Side-chain replacements in a nanobody modelled against COP9 signalosome complex subunit 9

The starting design was a nanobody of 124 residues that lay with its third complementarity-determining region (CDR3) along a short strand of the target, subunit 9 of the Saccharomyces COP9 signalosome complex. All structures described here were computed models, and every binding outcome was a prediction drawn from them rather than a measurement.

Target sequence: MVMREETIKSLEDPYKYHYKEEWLNTKDPDEQQLFEIFAFGNIKDLPENIILTSLMRSKLEKLTLVTLSEIYNELSYELIKEECQIEDDGIIESHLIQLQNIFKAEMDSVSKSMKFSRRFDCRDVYCHEKELTIIKNPRVTKEYLVQNLRSWETKLKQNILE

Starting nanobody sequence: ELQLVESGGGLVQAGGSLTVSCAASGRTISTYTMGWSRQAPGKERELVAGILSDGTTAYADSVKGRFTISRDNAKNTLYLQMNSLKPEDTAMYYCAAYTSSPSGVLFLRRFDYWGQGTQVTVSG

The predicted pose of the binder on its target:
Amino acid sequence: MVMREETIKSLEDPYKYHYKEEWLNTKDPDEQQLFEIFAFGNIKDLPENIILTSLMRSKLEKLTLVTLSEIYNELSYELIKEECQIEDDGIIESHLIQLQNIFKAEMDSVSKSMKFSRRFDCRDVYCHEKELTIIKNPRVTKEYLVQNLRSWETKLKQNILE
Amino acid sequence: ELQLVESGGGLVQAGGSLTVSCAASGRTISTYTMGWSRQAPGKERELVAGILSDGTTAYADSVKGRFTISRDNAKNTLYLQMNSLKPEDTAMYYCAAYTSSPSGVLFLRRFDYWGQGTQVTVSG
């Protein structure tokens, strides 16, 4: 079975961060697994029977970092290295530069941490459109977002109302 | 028909180095995607490294920075240089191949040709 060249180009595209439509529309099982991972998954969701080459791997590292930015307001370089499975601080900083269209982050190379100050875009949200086959515990889901909105509502009521 | 025979396995101490080789016959390997997989006792076979027909390489996270895949088309031979070996690297190592398509990804299930394997044991 041969994966389409268009699929490879899509997964390597430095400007594409949304893969849900392709995930829903593809009929090829290998494409479906990759689009699921690139839409909703992270580096740690890669199964041991799949290895990405450098361009596709780098893209999934950046997608993983986008997911982390949606969960945490502040991240240590150590946590980013663990979640993205990378060894080099310079790779983190290179990824952040390439992600400036998605979010604004302030890096501290001395303390080896970063804070997110502004968001321009986000990843696909898993809304149970069909069953996931690779990802066991998707992180940014409809349920996660609803929970966050309810938490914000509570904080606003406490800060504004008695 | 492409045939693959691994060699060079053995016993090595943790922190040591070892090169395993895969001699190919029947066909030239220059148009194939080649790879190494391994299987430890009681575990499923996993991909370790691959090299595409265009020379692009890729590695599993568990071996990145320690292992190097290379190919010598003149000798029709695939290599895996293993450095900084750990007891967790103990496994039967298999050479594998399939007729290449352009790809940024390697799938274990796409490999059509397999060798019989060579044992690497890392003591501790």

Residues were numbered sequentially along each chain, not by an antibody scheme. Binder residues G104, L106 and L108 formed backbone hydrogen bonds with target T53, I51 and N49, respectively. Between them, V105 rested against target M3, L34 and L52, and F107 against target D30, L34 and I50. The loop continued with R109 and R110, both salt-bridged to target D30.

In CDR2, binder T56 and A58 lay against target T53. In the framework, L47 made a backbone hydrogen bond with target E48 and covered N49 to I51, D61 paired with target R57, and E46 sat near the like charge of target E48. This design served as the first lead, and each variant was built on and compared with the lead current at the time.

1. Under R110D, predicted affinity for the target fell sharply. The CDR3 arginine had formed a salt bridge with target D30 and a hydrogen bond to the backbone of target M1, whereas the variant could not be placed on the target with confidence. Aspartate is short and negatively charged, so it probably forfeited both interactions and repelled D30.

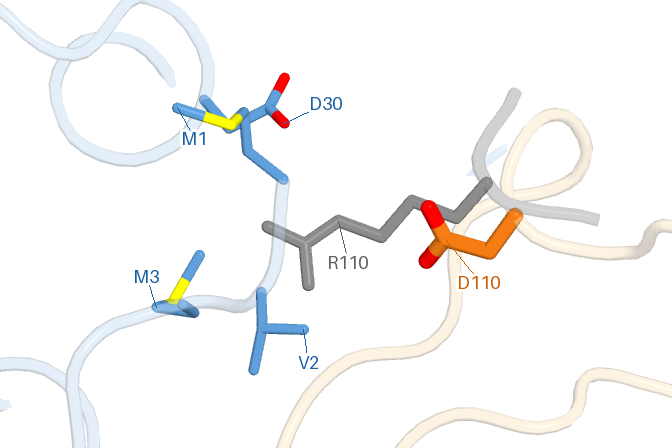
R110D, with the old side chain in gray, the new one in orange, and target M1, V2, M3 and D30 in blue. The close-ups each come from a single predicted structure, whose polar contacts are dashed; the discussion ignores those that don't recur across predictions.

2. With R110E, the nanobody was predicted to bind far more loosely. Again, no reliable binding arrangement emerged. The extra methylene of glutamate brought no rescue, which suggested that a little more reach could not make up for placing an acid beside target D30.

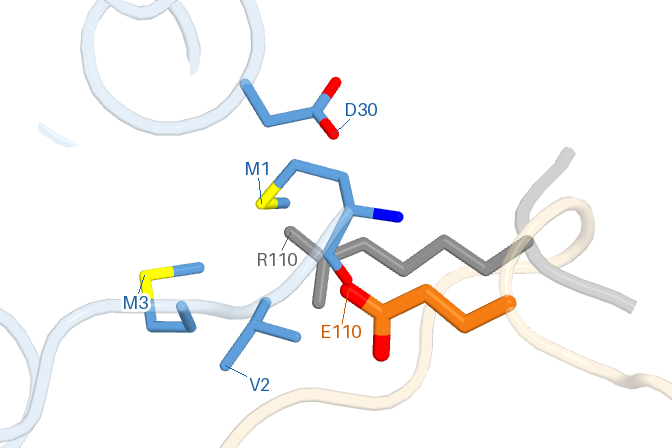
R110E beside target M1, V2, M3 and D30.

3. The double replacement S103F/R110L registered a large predicted loss of affinity. In CDR3, S103 had only grazed target M3, I8 and T53, while R110 had engaged target M1 and D30. The new complex was too uncertain for its contacts to be read. Leucine cannot supply the polar interactions of arginine, so the result fitted a need for positive charge at position 110, although the bulky phenylalanine may also have contributed.

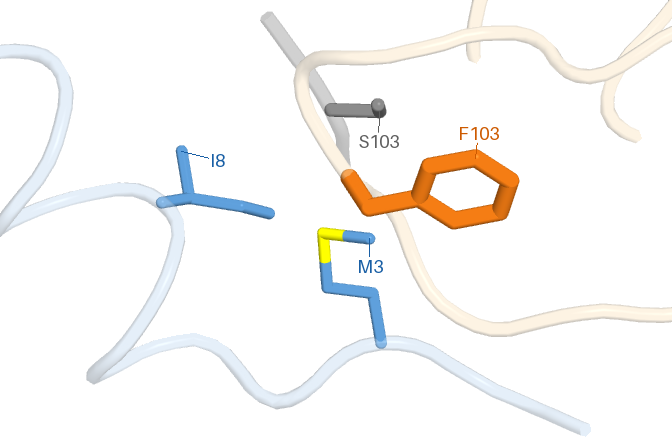
The S103F replacement, with target M3 and I8.

4. Modelled binding with Y59H/R109L worsened greatly, and the starting design remained the lead. Y59 in CDR2 had made only marginal contact with target I51, and R109 in CDR3 had paired with target D30. The variant had no dependable placement on the target. Removing a polar partner of D30 was a plausible cause, but neither replacement was examined alone.

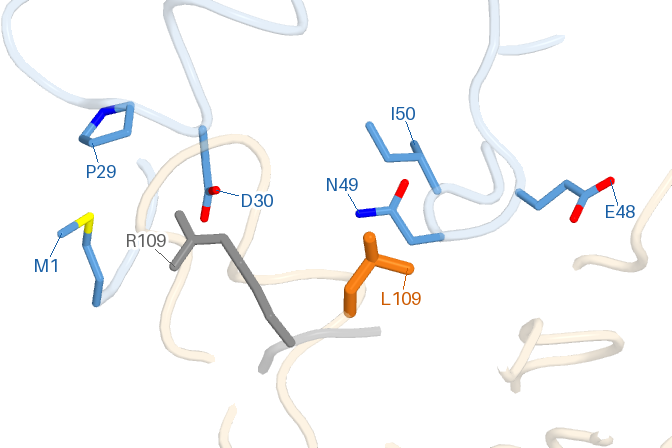
R109L, with the variant laid onto the earlier design's pose, near target M1, P29, D30, E48, N49 and I50.

5. The T56K/Y59W variant was predicted to gain affinity and became the current lead. Both positions lay in CDR2. Lysine touched target T53 more lightly than threonine had, while tryptophan brushed target I51 and L52, where tyrosine had brushed I51 alone. The unchanged binder residue A58 now also settled against target I51 and L52. The benefit may therefore have come from a better seating of CDR2 on the strand, though it could not be assigned to either replacement.

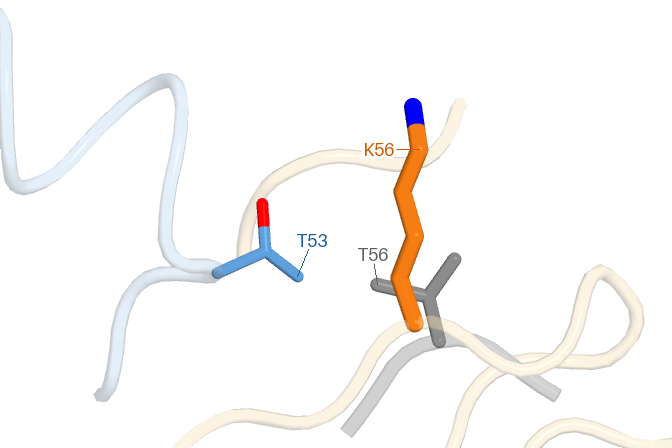
The T56K replacement next to target T53.

6. For F107L, computed binding deteriorated relative to the current lead. In that lead, the CDR3 phenylalanine lay against target M3, D30, L34 and I50. Leucine kept only D30 and I50, and binder A58 lost its new contacts with target I51 and L52. The smaller side chain apparently could not span this largely hydrophobic patch, and phenylalanine was retained.

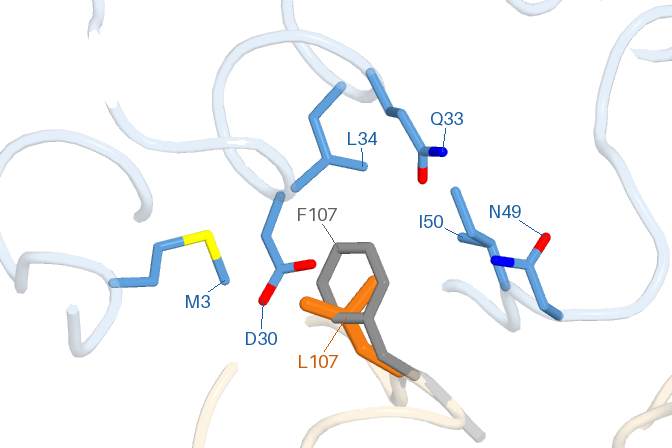
F107L among target M3, D30, Q33, L34, N49 and I50.

7. Under G104S, predicted affinity held about steady. Serine preserved the hydrogen bonds from the CDR3 backbone to target T53, added one to target E12, and made contact with target T53 and M56. These additions did not translate into a gain, perhaps because burying a hydroxyl or giving up the backbone freedom of glycine offset them. The lead kept G104.

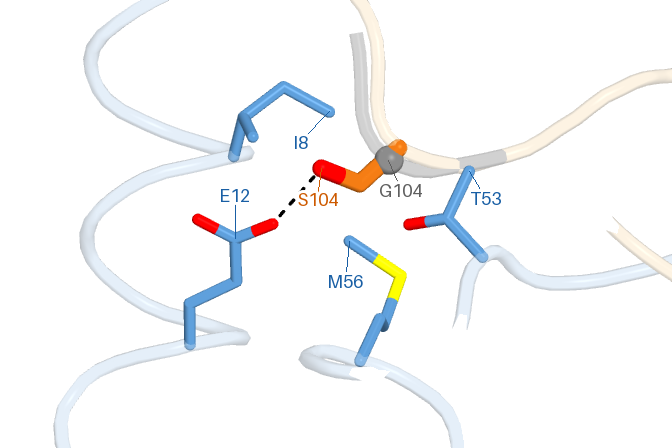
G104S with target I8, E12, T53 and M56.

8. With V105L, the nanobody was expected to bind much more loosely, and the replacement was dropped. The CDR3 valine had nestled against target L34 and L52, whereas the leucine variant yielded no trustworthy complex. Both residues are hydrophobic, so shape was the likelier problem: a longer side chain may have pushed the neighbouring backbone away from the target strand.

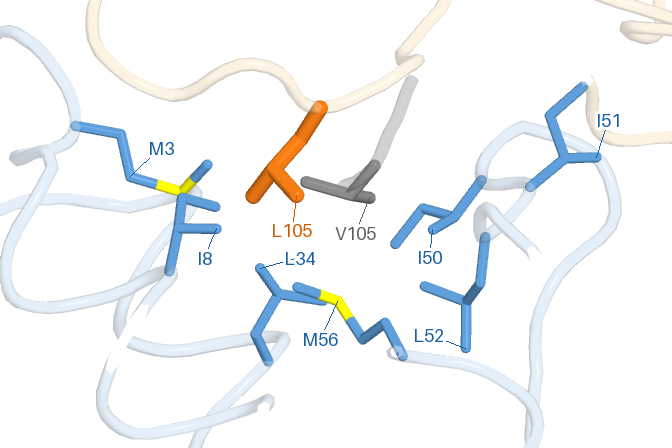
V105L, with the variant laid onto the earlier design's pose, among target M3, I8, L34, I50, I51, L52 and M56.

9. S101G registered a predicted gain in affinity and joined T56K/Y59W in the current lead. Neither serine nor glycine at this CDR3 position made persistent contact with the target, but the adjacent binder residue P102 now rested on target M3. The effect was presumably indirect, since glycine permits backbone angles that could have let the loop bring its proline closer.

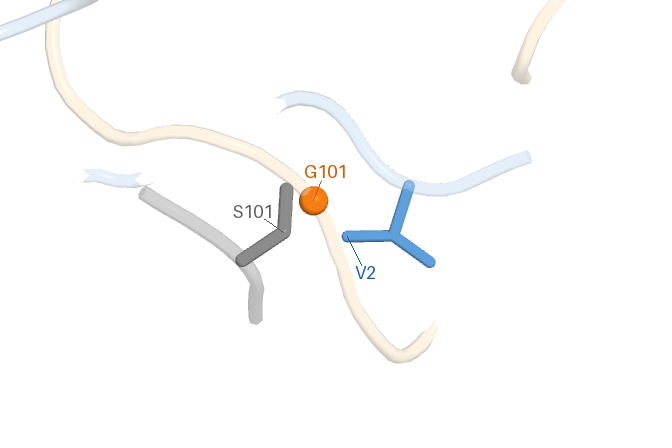
S101G shown with target V2.

10. Modelled binding with L106I improved, and this replacement was also carried forward. Like leucine, the CDR3 isoleucine formed a backbone hydrogen bond with target I51 and lay against that residue, so the contacts did not explain the gain. One possibility was that isoleucine, being branched at the β-carbon, favoured the extended backbone needed for strand pairing.

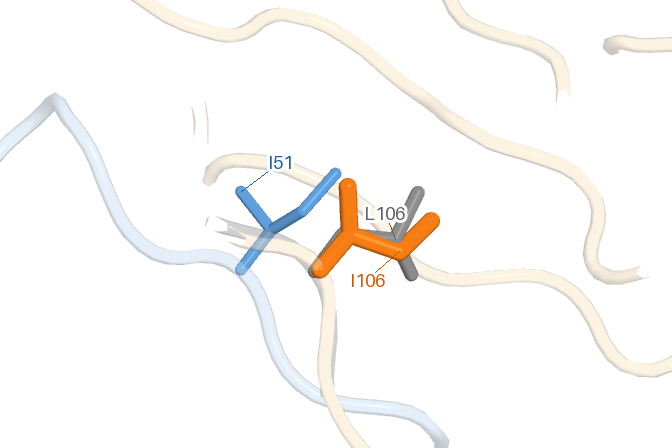
L106I alongside target I51.

11. The A58V variant was predicted to lose a great deal of affinity and was set aside. Valine met the same target residues as the CDR2 alanine, namely I51, L52 and T53, but binder I106 lost its packing against target I51. The alanine probably occupied a tight space, in which two more methyl groups were enough to disturb the fit of CDR3 nearby.

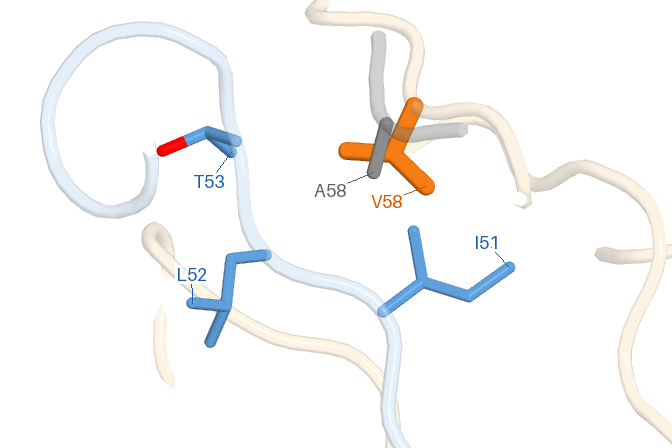
A58V facing target I51, L52 and T53.

12. For S103L, computed binding persisted essentially unchanged, and the current lead kept its serine. That CDR3 residue had skimmed target E5 and I8, and leucine skimmed only I8. The position seemed to lie at the rim of the interface, where a larger hydrophobic group found little surface to bury.

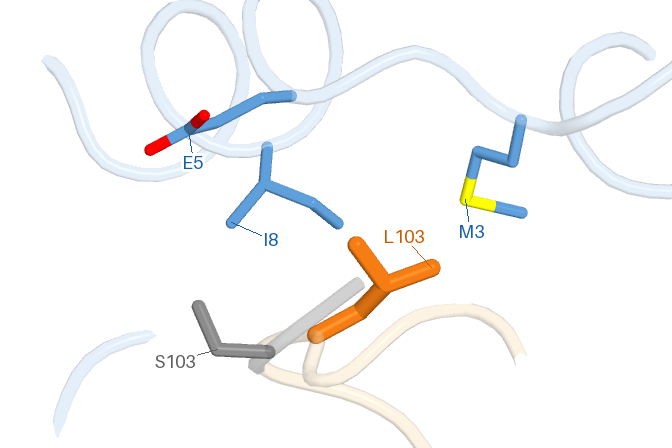
S103L near target M3, E5 and I8.

13. Under R109W, predicted affinity stayed about level. The salt bridge to target D30 gave way to a hydrogen bond with the same residue, and the tryptophan spread across target D30, Q33, N49 and I50. These interactions plausibly compensated for the lost charge, whereas the leucine in variant 4 could not have offered a side-chain hydrogen bond. Arginine remained in the lead.

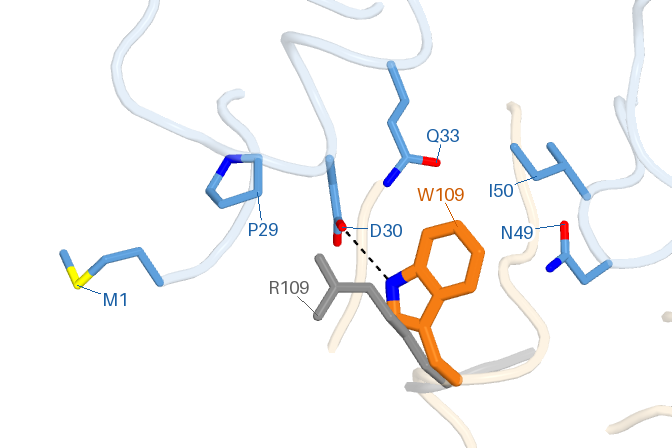
R109W with target M1, P29, D30, Q33, N49 and I50.

14. With F107Y, the nanobody was predicted to bind more loosely, so the lead was unchanged. Tyrosine kept the contacts with target M3, D30 and I50 but, like leucine earlier, lost L34. Binder V105 gained contact with target I50, while framework L47 lost its backbone hydrogen bond with target E48 and its contact with N49. The added hydroxyl was probably hard to accommodate in this mostly nonpolar site and shifted the surrounding interface.

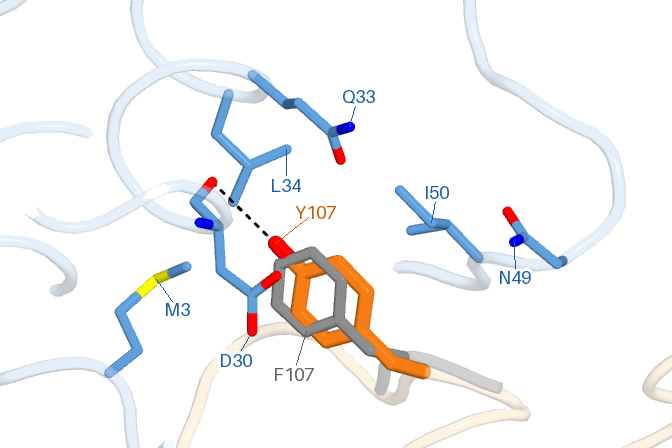
F107Y among target M3, D30, Q33, L34, N49 and I50.

15. P102K registered a predicted loss of affinity and was not kept. The CDR3 proline had rested against target M3 and I8, whereas lysine scarcely reached I8. A new contact between binder L52 and target T53 evidently did not compensate. A compact, nonpolar ring probably suited these hydrophobic neighbours better than a flexible, charged chain, and it may also have steadied the loop.

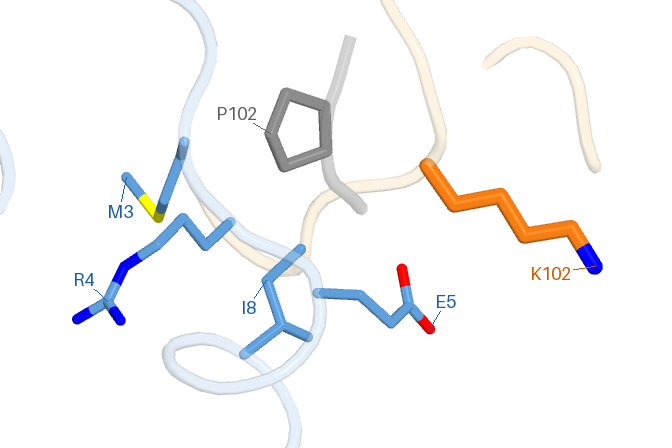
P102K near target M3, R4, E5 and I8.

16. For F107I/L108F, computed binding deteriorated severely relative to the current lead. Isoleucine at position 107 kept only target D30, giving up M3, L34 and I50. Phenylalanine at the next CDR3 position reproduced leucine's backbone hydrogen bond and packing with target N49, while framework L47 lost its hydrogen bond with target E48. The lost contacts and the earlier variants pointed to position 107, but a contribution from L108F could not be excluded.

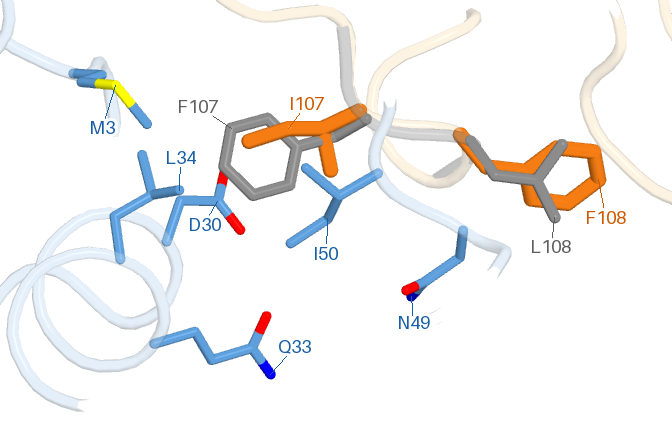
F107I/L108F with target M3, D30, Q33, L34, N49 and I50.

The highest-ranked design of the series was variant 10, which carried T56K/Y59W/S101G/L106I. It was predicted to bind far better than the starting design, and its interface was modelled with confidence. The strand pairing and the salt bridges to target D30 and R57 were preserved. Framework K64 also paired with target E61, although it lay close to the like charge of target R57.

Final nanobody sequence: ELQLVESGGGLVQAGGSLTVSCAASGRTISTYTMGWSRQAPGKERELVAGILSDGKTAWADSVKGRFTISRDNAKNTLYLQMNSLKPEDTAMYYCAAYTSGPSGVIFLRRFDYWGQGTQVTVSG

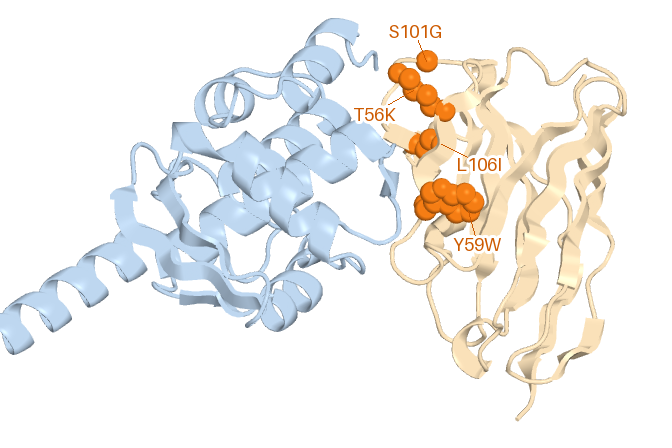
The whole final complex, with the target in pale blue, the binder in pale orange, and the side chains that differ from the start as orange spheres.

Taken together, the predictions favoured a binder whose CDR3 backbone paired with target N49, I51 and T53 through positions 108, 106 and 104, supported by closely fitted hydrophobic side chains. These were valine at 105, isoleucine at 106, phenylalanine at 107 to reach target L34, and proline at 102 against target M3 and I8, preceded by glycine at 101. Target D30 was best served by arginine at 110 and a hydrogen-bond donor, either arginine or tryptophan, at 109. In CDR2, the models preferred a small alanine at 58, with K56 and W59 as a pair. Leucine at 103 and serine at 104 were tolerated without benefit. The changes to avoid were acids at 110, lysine at 102, aliphatic or hydroxyl-bearing substitutes for F107, and added bulk at 58 or 105, where even conservative replacements carried a large predicted cost.